Shaping a nanobody against a bacterial DUF1653 protein

The starting design is a 115-residue nanobody, modelled against the strands and loops of a bacterial DUF1653 domain-containing protein.

Target sequence: MNKGDDKPNYPAAGVYEHYKSAPTDRRYYQVLGTARHTETDEALVVYVPLYVTPEHTGLRLQVRPLAMFCETVQHNGKTIPRFQYIGPEL

Starting nanobody: QVQLVESGGALVQPGGSLRLSCAASGFIGDVLNMRWYRQAPGKEREWVAGMIVFISLLSYEDSVKGRFTISRDDARNTVYLQMNSLKPEDTAVYYCNVLDRKEYWGQGTQVTVSS

The two are predicted to dock like this:
Amino acid sequence: MNKGDDKPNYPAAGVYEHYKSAPTDRRYYQVLGTARHTETDEALVVYVPLYVTPEHTGLRLQVRPLAMFCETVQHNGKTIPRFQYIGPEL
Amino acid sequence: QVQLVESGGALVQPGGSLRLSCAASGFIGDVLNMRWYRQAPGKEREWVAGMIVFISLLSYEDSVKGRFTISRDDARNTVYLQMNSLKPEDTAVYYCNVLDRKEYWGQGTQVTVSS
């Protein structure tokens, strides 16, 4: 790598809302930070859903590849972020 | 029926202390976060402190750091806000808030800091 180890721009820690979120079924997530997979060197965004479902009633730590977390999607004819930053407040 | 009920608001002199409580009931599963907001007369509601339950991740607005402490009582499904070294500018209605499949708010409890 040239200069090689410039850090990428990681998503800020804070509250995000998934693009499928709806007024009657909100999908809030707390991003904790970005990790590196020690075997593959892949960057993974670490987050927790702030809601429960009948199938998952407790806290769930989840990871998603950085590129997939940060991508845009087509939704209702518009290009929007998969995860929209709401704010830094816990 | 989901309910958030704040209590503990009172009139107190500057430099005094109060402990606010937020009791949560009626949620299907675990309550995974609890947050405190406040609203002074004529001002917008502002975030004060928050907690991700079960992993002890806590966060505070800068002006309350070192004076306010959020904590939880698992047995009572209750989150507390211990407020020390109170100042007149802490005067507000304090609300608790939970993010789940909806955003839930309590009715608020009045804190007045006045000599």

Residues are numbered sequentially along each chain, without an antibody numbering scheme. All structures and binding outcomes here are computational estimates, and none has been measured.

In CDR1, the first binding loop, the nanobody's Leu32 rests among target Leu50, Val52, Gly58 and Leu59. CDR2 reaches target Gln30 and Leu59, while CDR3 lies along target Asp25, Arg26, Tyr28 and Leu50 to Val52. The target's terminal Leu90 meets the nanobody's Arg35, Leu57, Ser59 and framework Trp47. Each variant changes the nanobody and is compared with the parent sequence, the best design up to that point.

What happens on changing aspartate 100 to proline? This CDR3 aspartate lies against target Tyr51 and hydrogen bonds to the backbone of target Val52. By the model, the variant is far less likely to bind, and it has no reliable placement on the target. Proline restricts the backbone and lacks an amide hydrogen, so it may disturb the loop's shape or hydrogen bonding.

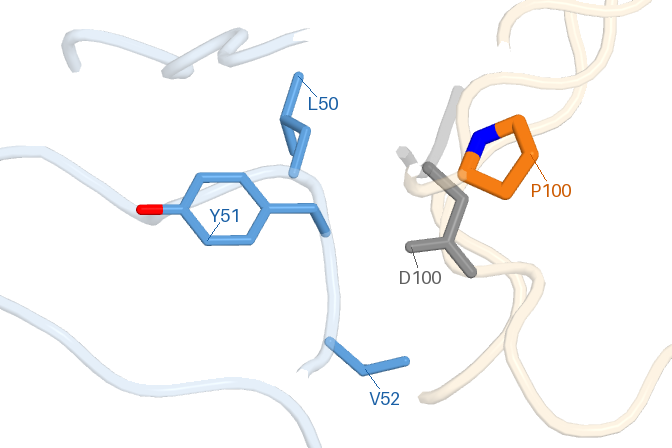
Aspartate 100 to proline near target Leu50, Tyr51 and Val52, with the old side chain gray, the new one orange and target residues blue. These views use one predicted model apiece and draw its polar contacts as dashes; a bond that most other predictions lack is treated as absent in the text.

How about leucine 32 to tyrosine? The leucine touches target Leu50, Val52, Gly58 and Leu59. The predicted chance of binding falls steeply, and no dependable complex emerges. A long aromatic side chain with a polar tip probably fits poorly in this largely nonpolar niche.

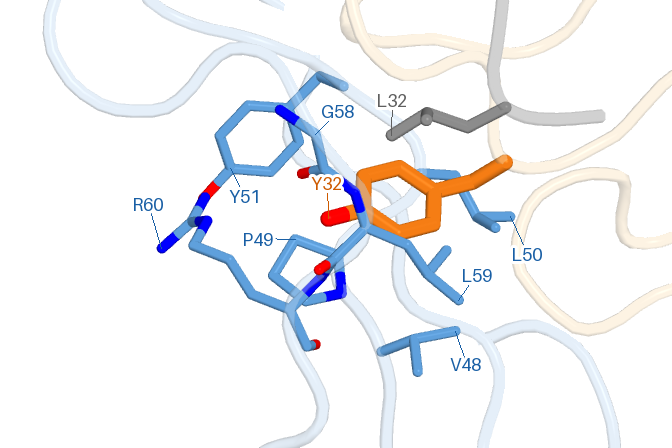
Leucine 32 to tyrosine, overlaid on the parent's pose near target Leu50, Tyr51, Gly58 and Leu59.

What follows from aspartate 30 to asparagine, aspartate 100 to proline and arginine 101 to glutamate? Asp30 shares a backbone hydrogen bond with target Thr57, and Asp100 meets target Tyr51 and Val52. Arg101 forms a salt bridge with target Asp25 and a backbone hydrogen bond with target Arg26. The model finds this variant much less likely to bind and cannot place it with confidence. The proline was enough to do that alone, so little can be learned about the other two changes.

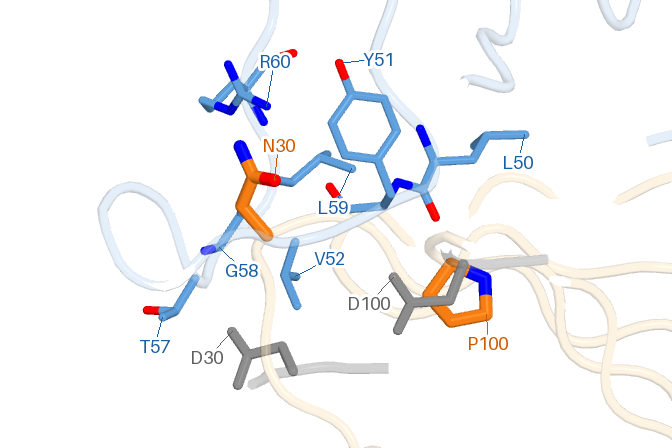
Aspartate 30 to asparagine and aspartate 100 to proline, overlaid on the parent's pose near target Tyr51, Val52 and Thr57.

How does the nanobody respond to glycine 29 to leucine, leucine 32 to tryptophan and arginine 35 to phenylalanine? Gly29 grazes target Val52 and Thr57, and Leu32 fills its niche by target Leu50 and Leu59. Arg35 leans on target Leu90 and hydrogen bonds to its backbone. Binding becomes far less likely in the model, with the docking uncertain. Tryptophan may crowd the niche, and phenylalanine cannot supply arginine's hydrogen bond, but the effects cannot be separated.

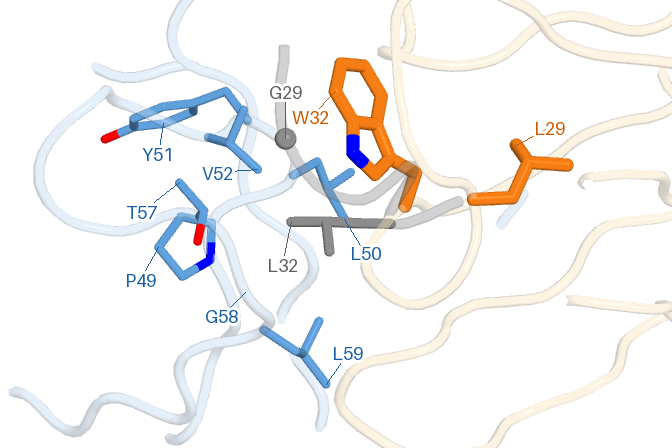
Leucine 32 to tryptophan and glycine 29 to leucine, overlaid on the parent's pose near target Leu50, Val52, Thr57 and Leu59.

What about arginine 35 to lysine, leucine 99 to methionine and arginine 101 to methionine? Arg35 holds target Leu90, Leu99 rests against target Tyr28 and Leu50, and Arg101 pairs with target Asp25. This variant is also predicted to be much less likely to bind, and its position is unresolved. Lysine keeps the charge but has less reach, and methionine cannot form a salt bridge. Either could contribute, as could the altered shape at 99.

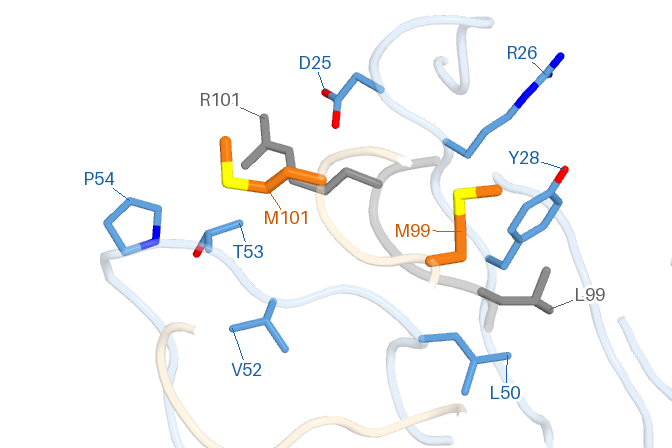
Arginine 101 to methionine and leucine 99 to methionine near target Asp25, Arg26, Tyr28 and Leu50.

What comes of glycine 29 to glutamine with isoleucine 55 to valine? Gly29 brushes target Val52 and Thr57, while Ile55 in CDR2 presses on target Leu59. The modelled likelihood of binding drops sharply, leaving no trustworthy arrangement. The loop may need glycine's flexibility, or the shorter valine may cover target Leu59 less well.

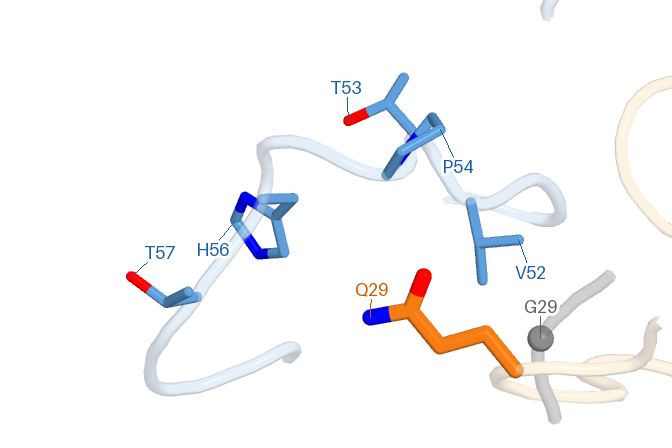
Glycine 29 to glutamine near target Val52, His56 and Thr57.

Where do aspartate 30 to asparagine, isoleucine 52 to leucine and leucine 58 to threonine lead? Asp30 has its backbone bond to target Thr57, Ile52 contacts target Gln30, and Leu58 only skims target Leu90. By the model this variant is more likely to bind, and it becomes the parent sequence. Leu52 keeps target Gln30 and also reaches target Val48 and Leu90. Asn30 only brushes target Thr57, and Thr58 stays marginal. Elsewhere, the nanobody's Ile28, Asn33 and Phe54 gain contact with target Val52, Leu50 and Gly58, respectively. Leucine branches farther from the backbone than isoleucine and may suit this nonpolar patch better, though no change is tested alone.

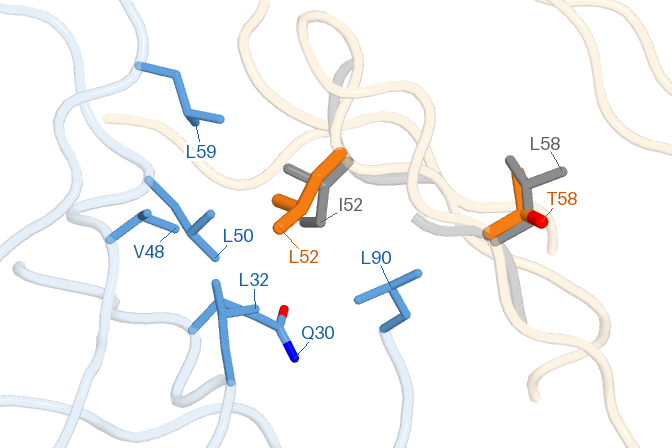
Isoleucine 52 to leucine and leucine 58 to threonine near target Gln30, Val48 and Leu90.

What is the effect of leucine 32 to tyrosine, phenylalanine 54 to asparagine and arginine 101 to tryptophan? Leu32 occupies its niche, Phe54 covers target Gly58 and Leu59, and Arg101 meets target Asp25 and Arg26. The variant is computed to be far less likely to bind and finds no convincing placement. Tyrosine at 32 did the same to the starting design, so it may be explanation enough.

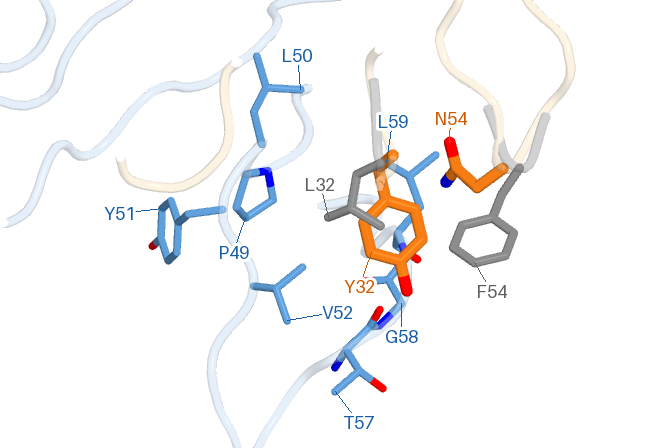
Leucine 32 to tyrosine and phenylalanine 54 to asparagine, overlaid on the parent's pose near target Leu50, Gly58 and Leu59.

And glycine 50 to valine? This CDR2 glycine makes only slight contact with target Leu90. The model makes binding much less likely and gives no reliable complex. A side chain here probably takes up room that the target's terminal leucine needs, so a light contact need not mean spare space.

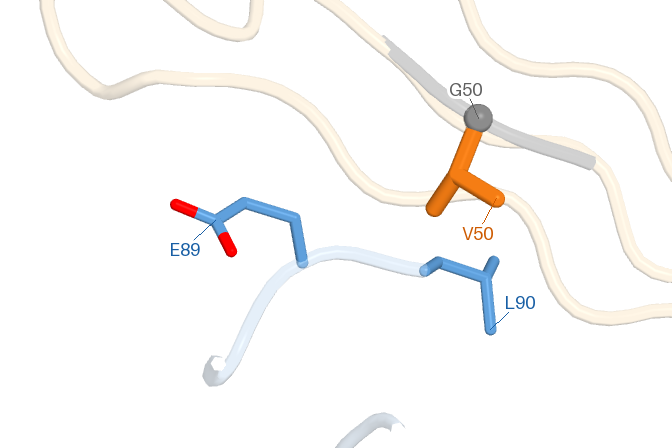
Glycine 50 to valine, overlaid on the parent's pose near target Glu89 and Leu90.

What results from asparagine 33 to valine with phenylalanine 54 to glutamate? Asn33 lies against target Leu50, and Phe54 against target Gly58 and Leu59. The predicted likelihood of binding rises, so both changes enter the parent sequence. The nanobody shifts on the target, bringing Val33 onto target Leu90, while Glu54 retains target Leu59. The nanobody's Trp47 gains target Pro88, its Ile55 gains the target's Leu32, and its Leu57 trades target Leu90 for Gln30. Its Ile28 and Leu32 lose their packing against target Val52. Valine plausibly gives target Leu90 a nonpolar neighbor, and glutamate can pack with its carbon stem while exposing its charge, but neither earns the credit alone.

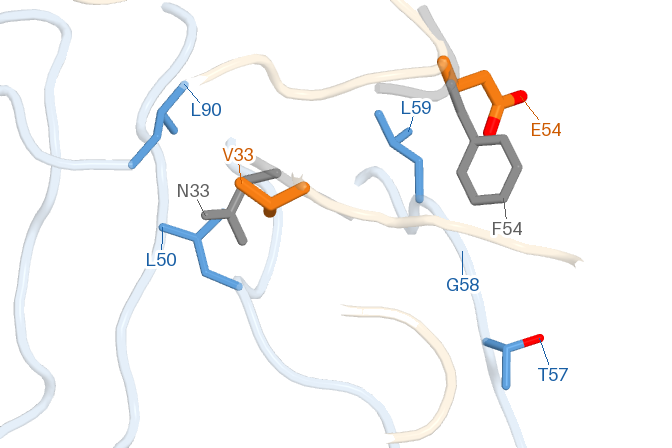
Phenylalanine 54 to glutamate and asparagine 33 to valine near target Leu50, Gly58, Leu59 and Leu90.

How do leucine 57 to glycine and aspartate 100 to glutamate fare? Leu57 now rests on target Gln30, and Asp100 only grazes target Val52. The variant is much less likely to bind by the model, which cannot settle on a placement. Glycine removes a packing side chain and may loosen CDR2, although the longer acid at 100 could also matter.

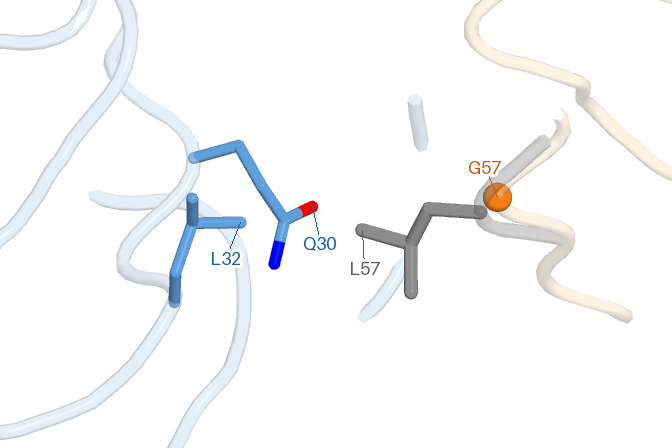
Leucine 57 to glycine, overlaid on the parent's pose near target Gln30 and Leu32.

What if the changes are arginine 35 to glutamate and glycine 50 to isoleucine? Arg35 packs and hydrogen bonds with target Leu90, which Gly50 lightly touches. The computed prospect of binding falls a long way, and the docking is unreliable. Glutamate may be repelled by the target's terminal carboxylate and Glu89, while isoleucine likely crowds the space as valine seemed to.

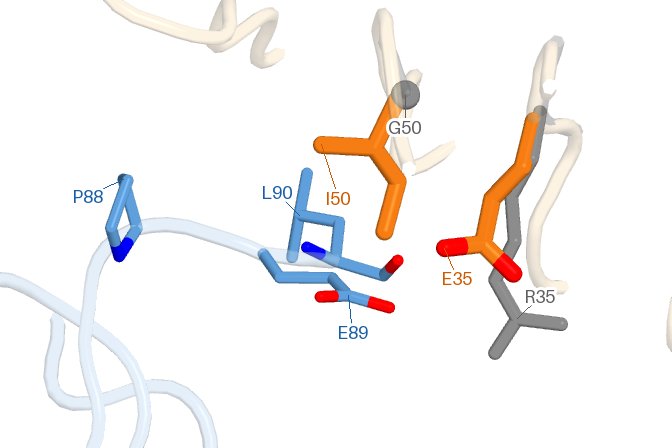
Arginine 35 to glutamate and glycine 50 to isoleucine, overlaid on the parent's pose near target Pro88, Glu89 and Leu90.

What do leucine 32 to glutamine and glutamate 54 to aspartate do? Leu32 now contacts target Leu50, Tyr51, Gly58 and Leu59, and Glu54 also touches target Leu59. Modelled binding is far less likely, with no well-defined complex. Glutamine would put a polar amide between target leucines, and aspartate offers less stem to pack with, so either may be costly.

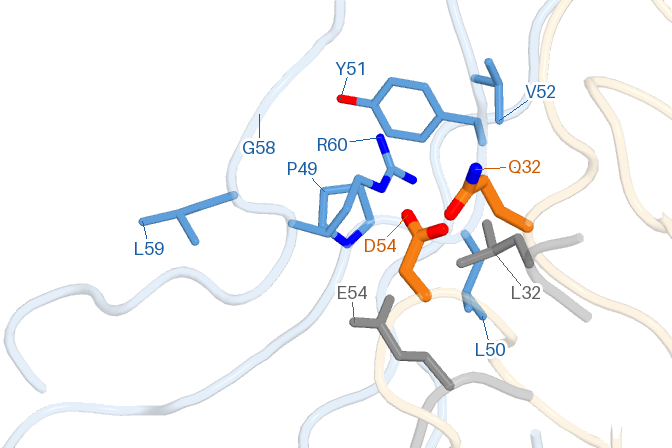
Leucine 32 to glutamine and glutamate 54 to aspartate near target Leu50, Tyr51, Gly58 and Leu59.

How about glutamate 54 to asparagine, leucine 57 to isoleucine and serine 59 to arginine? Glu54 meets target Leu59, and Leu57 meets target Gln30. Ser59 sits against target Leu90 and hydrogen bonds to the backbone of target Pro88. The model rates the variant much less likely to bind and leaves its position in doubt. Arginine may be too large for serine's place beside the target's tail, though the other changes could share the blame.

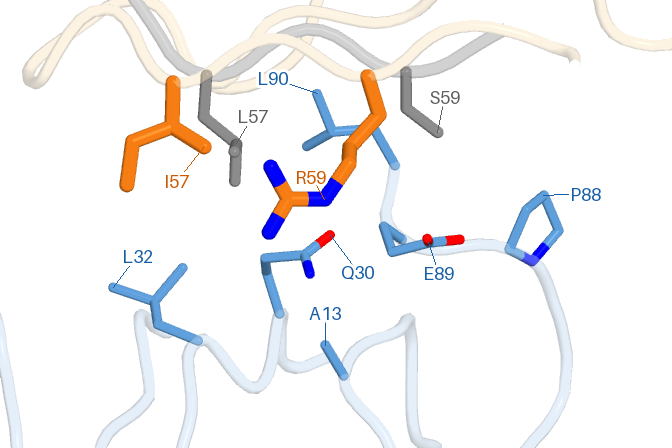
Serine 59 to arginine and leucine 57 to isoleucine near target Gln30, Pro88, Glu89 and Leu90.

What happens with aspartate 100 to serine? The aspartate has only a glancing contact with target Val52. This variant is more likely to bind, according to the model, and takes over as the parent sequence. Ser100 merely brushes target Val52 and Thr57, so the contacts do not explain the gain. A small, uncharged residue that leaves the backbone freer than proline does may simply suit the loop.

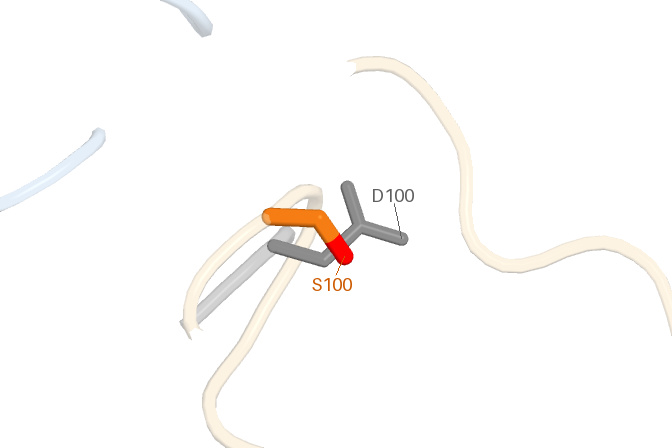
Aspartate 100 to serine, with no target residue close enough to be drawn.

What follows from methionine 34 to lysine with arginine 101 to glutamate? Met34 has no consistent contact with the target, and Arg101 by now only skims target Val52 and Thr57. The predicted likelihood of binding is about the same, and the parent sequence is kept. Lys34 and Glu101 have much the same contacts as their predecessors, though the nanobody's Leu52 loses its packing on target Val48. With the salt bridge to target Asp25 already gone, the charge at 101 seems to matter little.

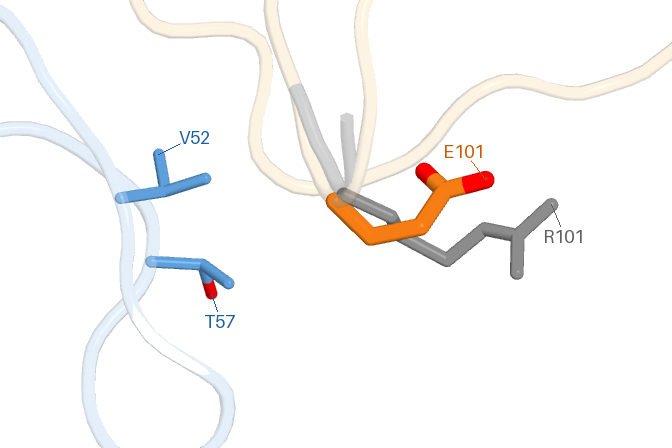
Arginine 101 to glutamate near target Val52 and Thr57.

And what of asparagine 30 to aspartate with leucine 52 to serine? Asn30 lightly touches target Thr57 and Gly58, while Leu52 sits against target Val48 and Leu59. By the model the variant is far less likely to bind, and no credible pose appears. The starting design docked with aspartate at 30, so suspicion falls mainly on serine, which is too small and polar to cover that nonpolar patch.

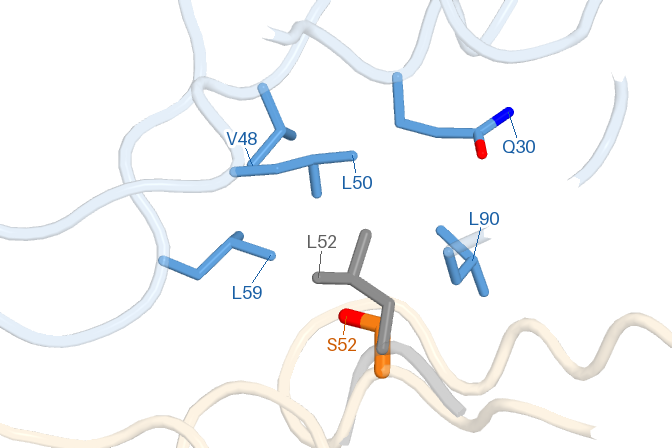
Leucine 52 to serine, overlaid on the parent's pose near target Gln30, Val48, Leu59 and Leu90.

The best design overall carries aspartate 30 to asparagine, asparagine 33 to valine, isoleucine 52 to leucine, phenylalanine 54 to glutamate, leucine 58 to threonine and aspartate 100 to serine. The model finds it far more likely to bind than the starting design and is confident of its interface.

Final nanobody: QVQLVESGGALVQPGGSLRLSCAASGFIGNVLVMRWYRQAPGKEREWVAGMLVEISLTSYEDSVKGRFTISRDDARNTVYLQMNSLKPEDTAVYYCNVLSRKEYWGQGTQVTVSS

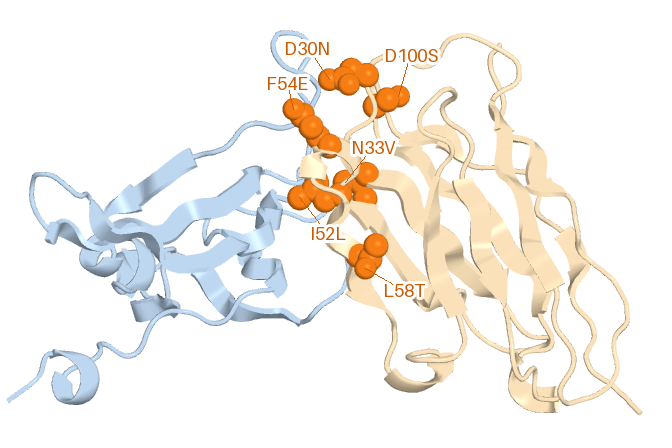
The whole final complex, with the target pale blue, the nanobody pale orange and side chains that differ from the start as orange spheres.

The predictions favor a binder that covers two areas of this target. The first is the nonpolar patch of target Val48, Leu50 and Leu59. It suits medium-sized aliphatic side chains, namely the nanobody's Leu32, Leu52 and Ile55, with Glu54 alongside. Nearby, the nanobody's Leu57 rests on target Gln30 and its Leu99 on target Val52.

The second is the target's tail, Pro88 to Leu90. Here the predictions favor hydrogen bond donors for the exposed backbone, supplied by the nanobody's Arg35, Trp47 and Ser59, with nonpolar Val33 beside the terminal leucine and Gly50 leaving it room.

In the binder, the predictions favor serine over aspartate at 100, and the clearest things to avoid are tyrosine at 32, valine at 50 and proline at 100, each tested alone. Evidence from combined changes also cautions, less firmly, against other bulky or polar residues at 32, replacing Gly29 or Arg35, shrinking 52, 55 or 57, and enlarging 59.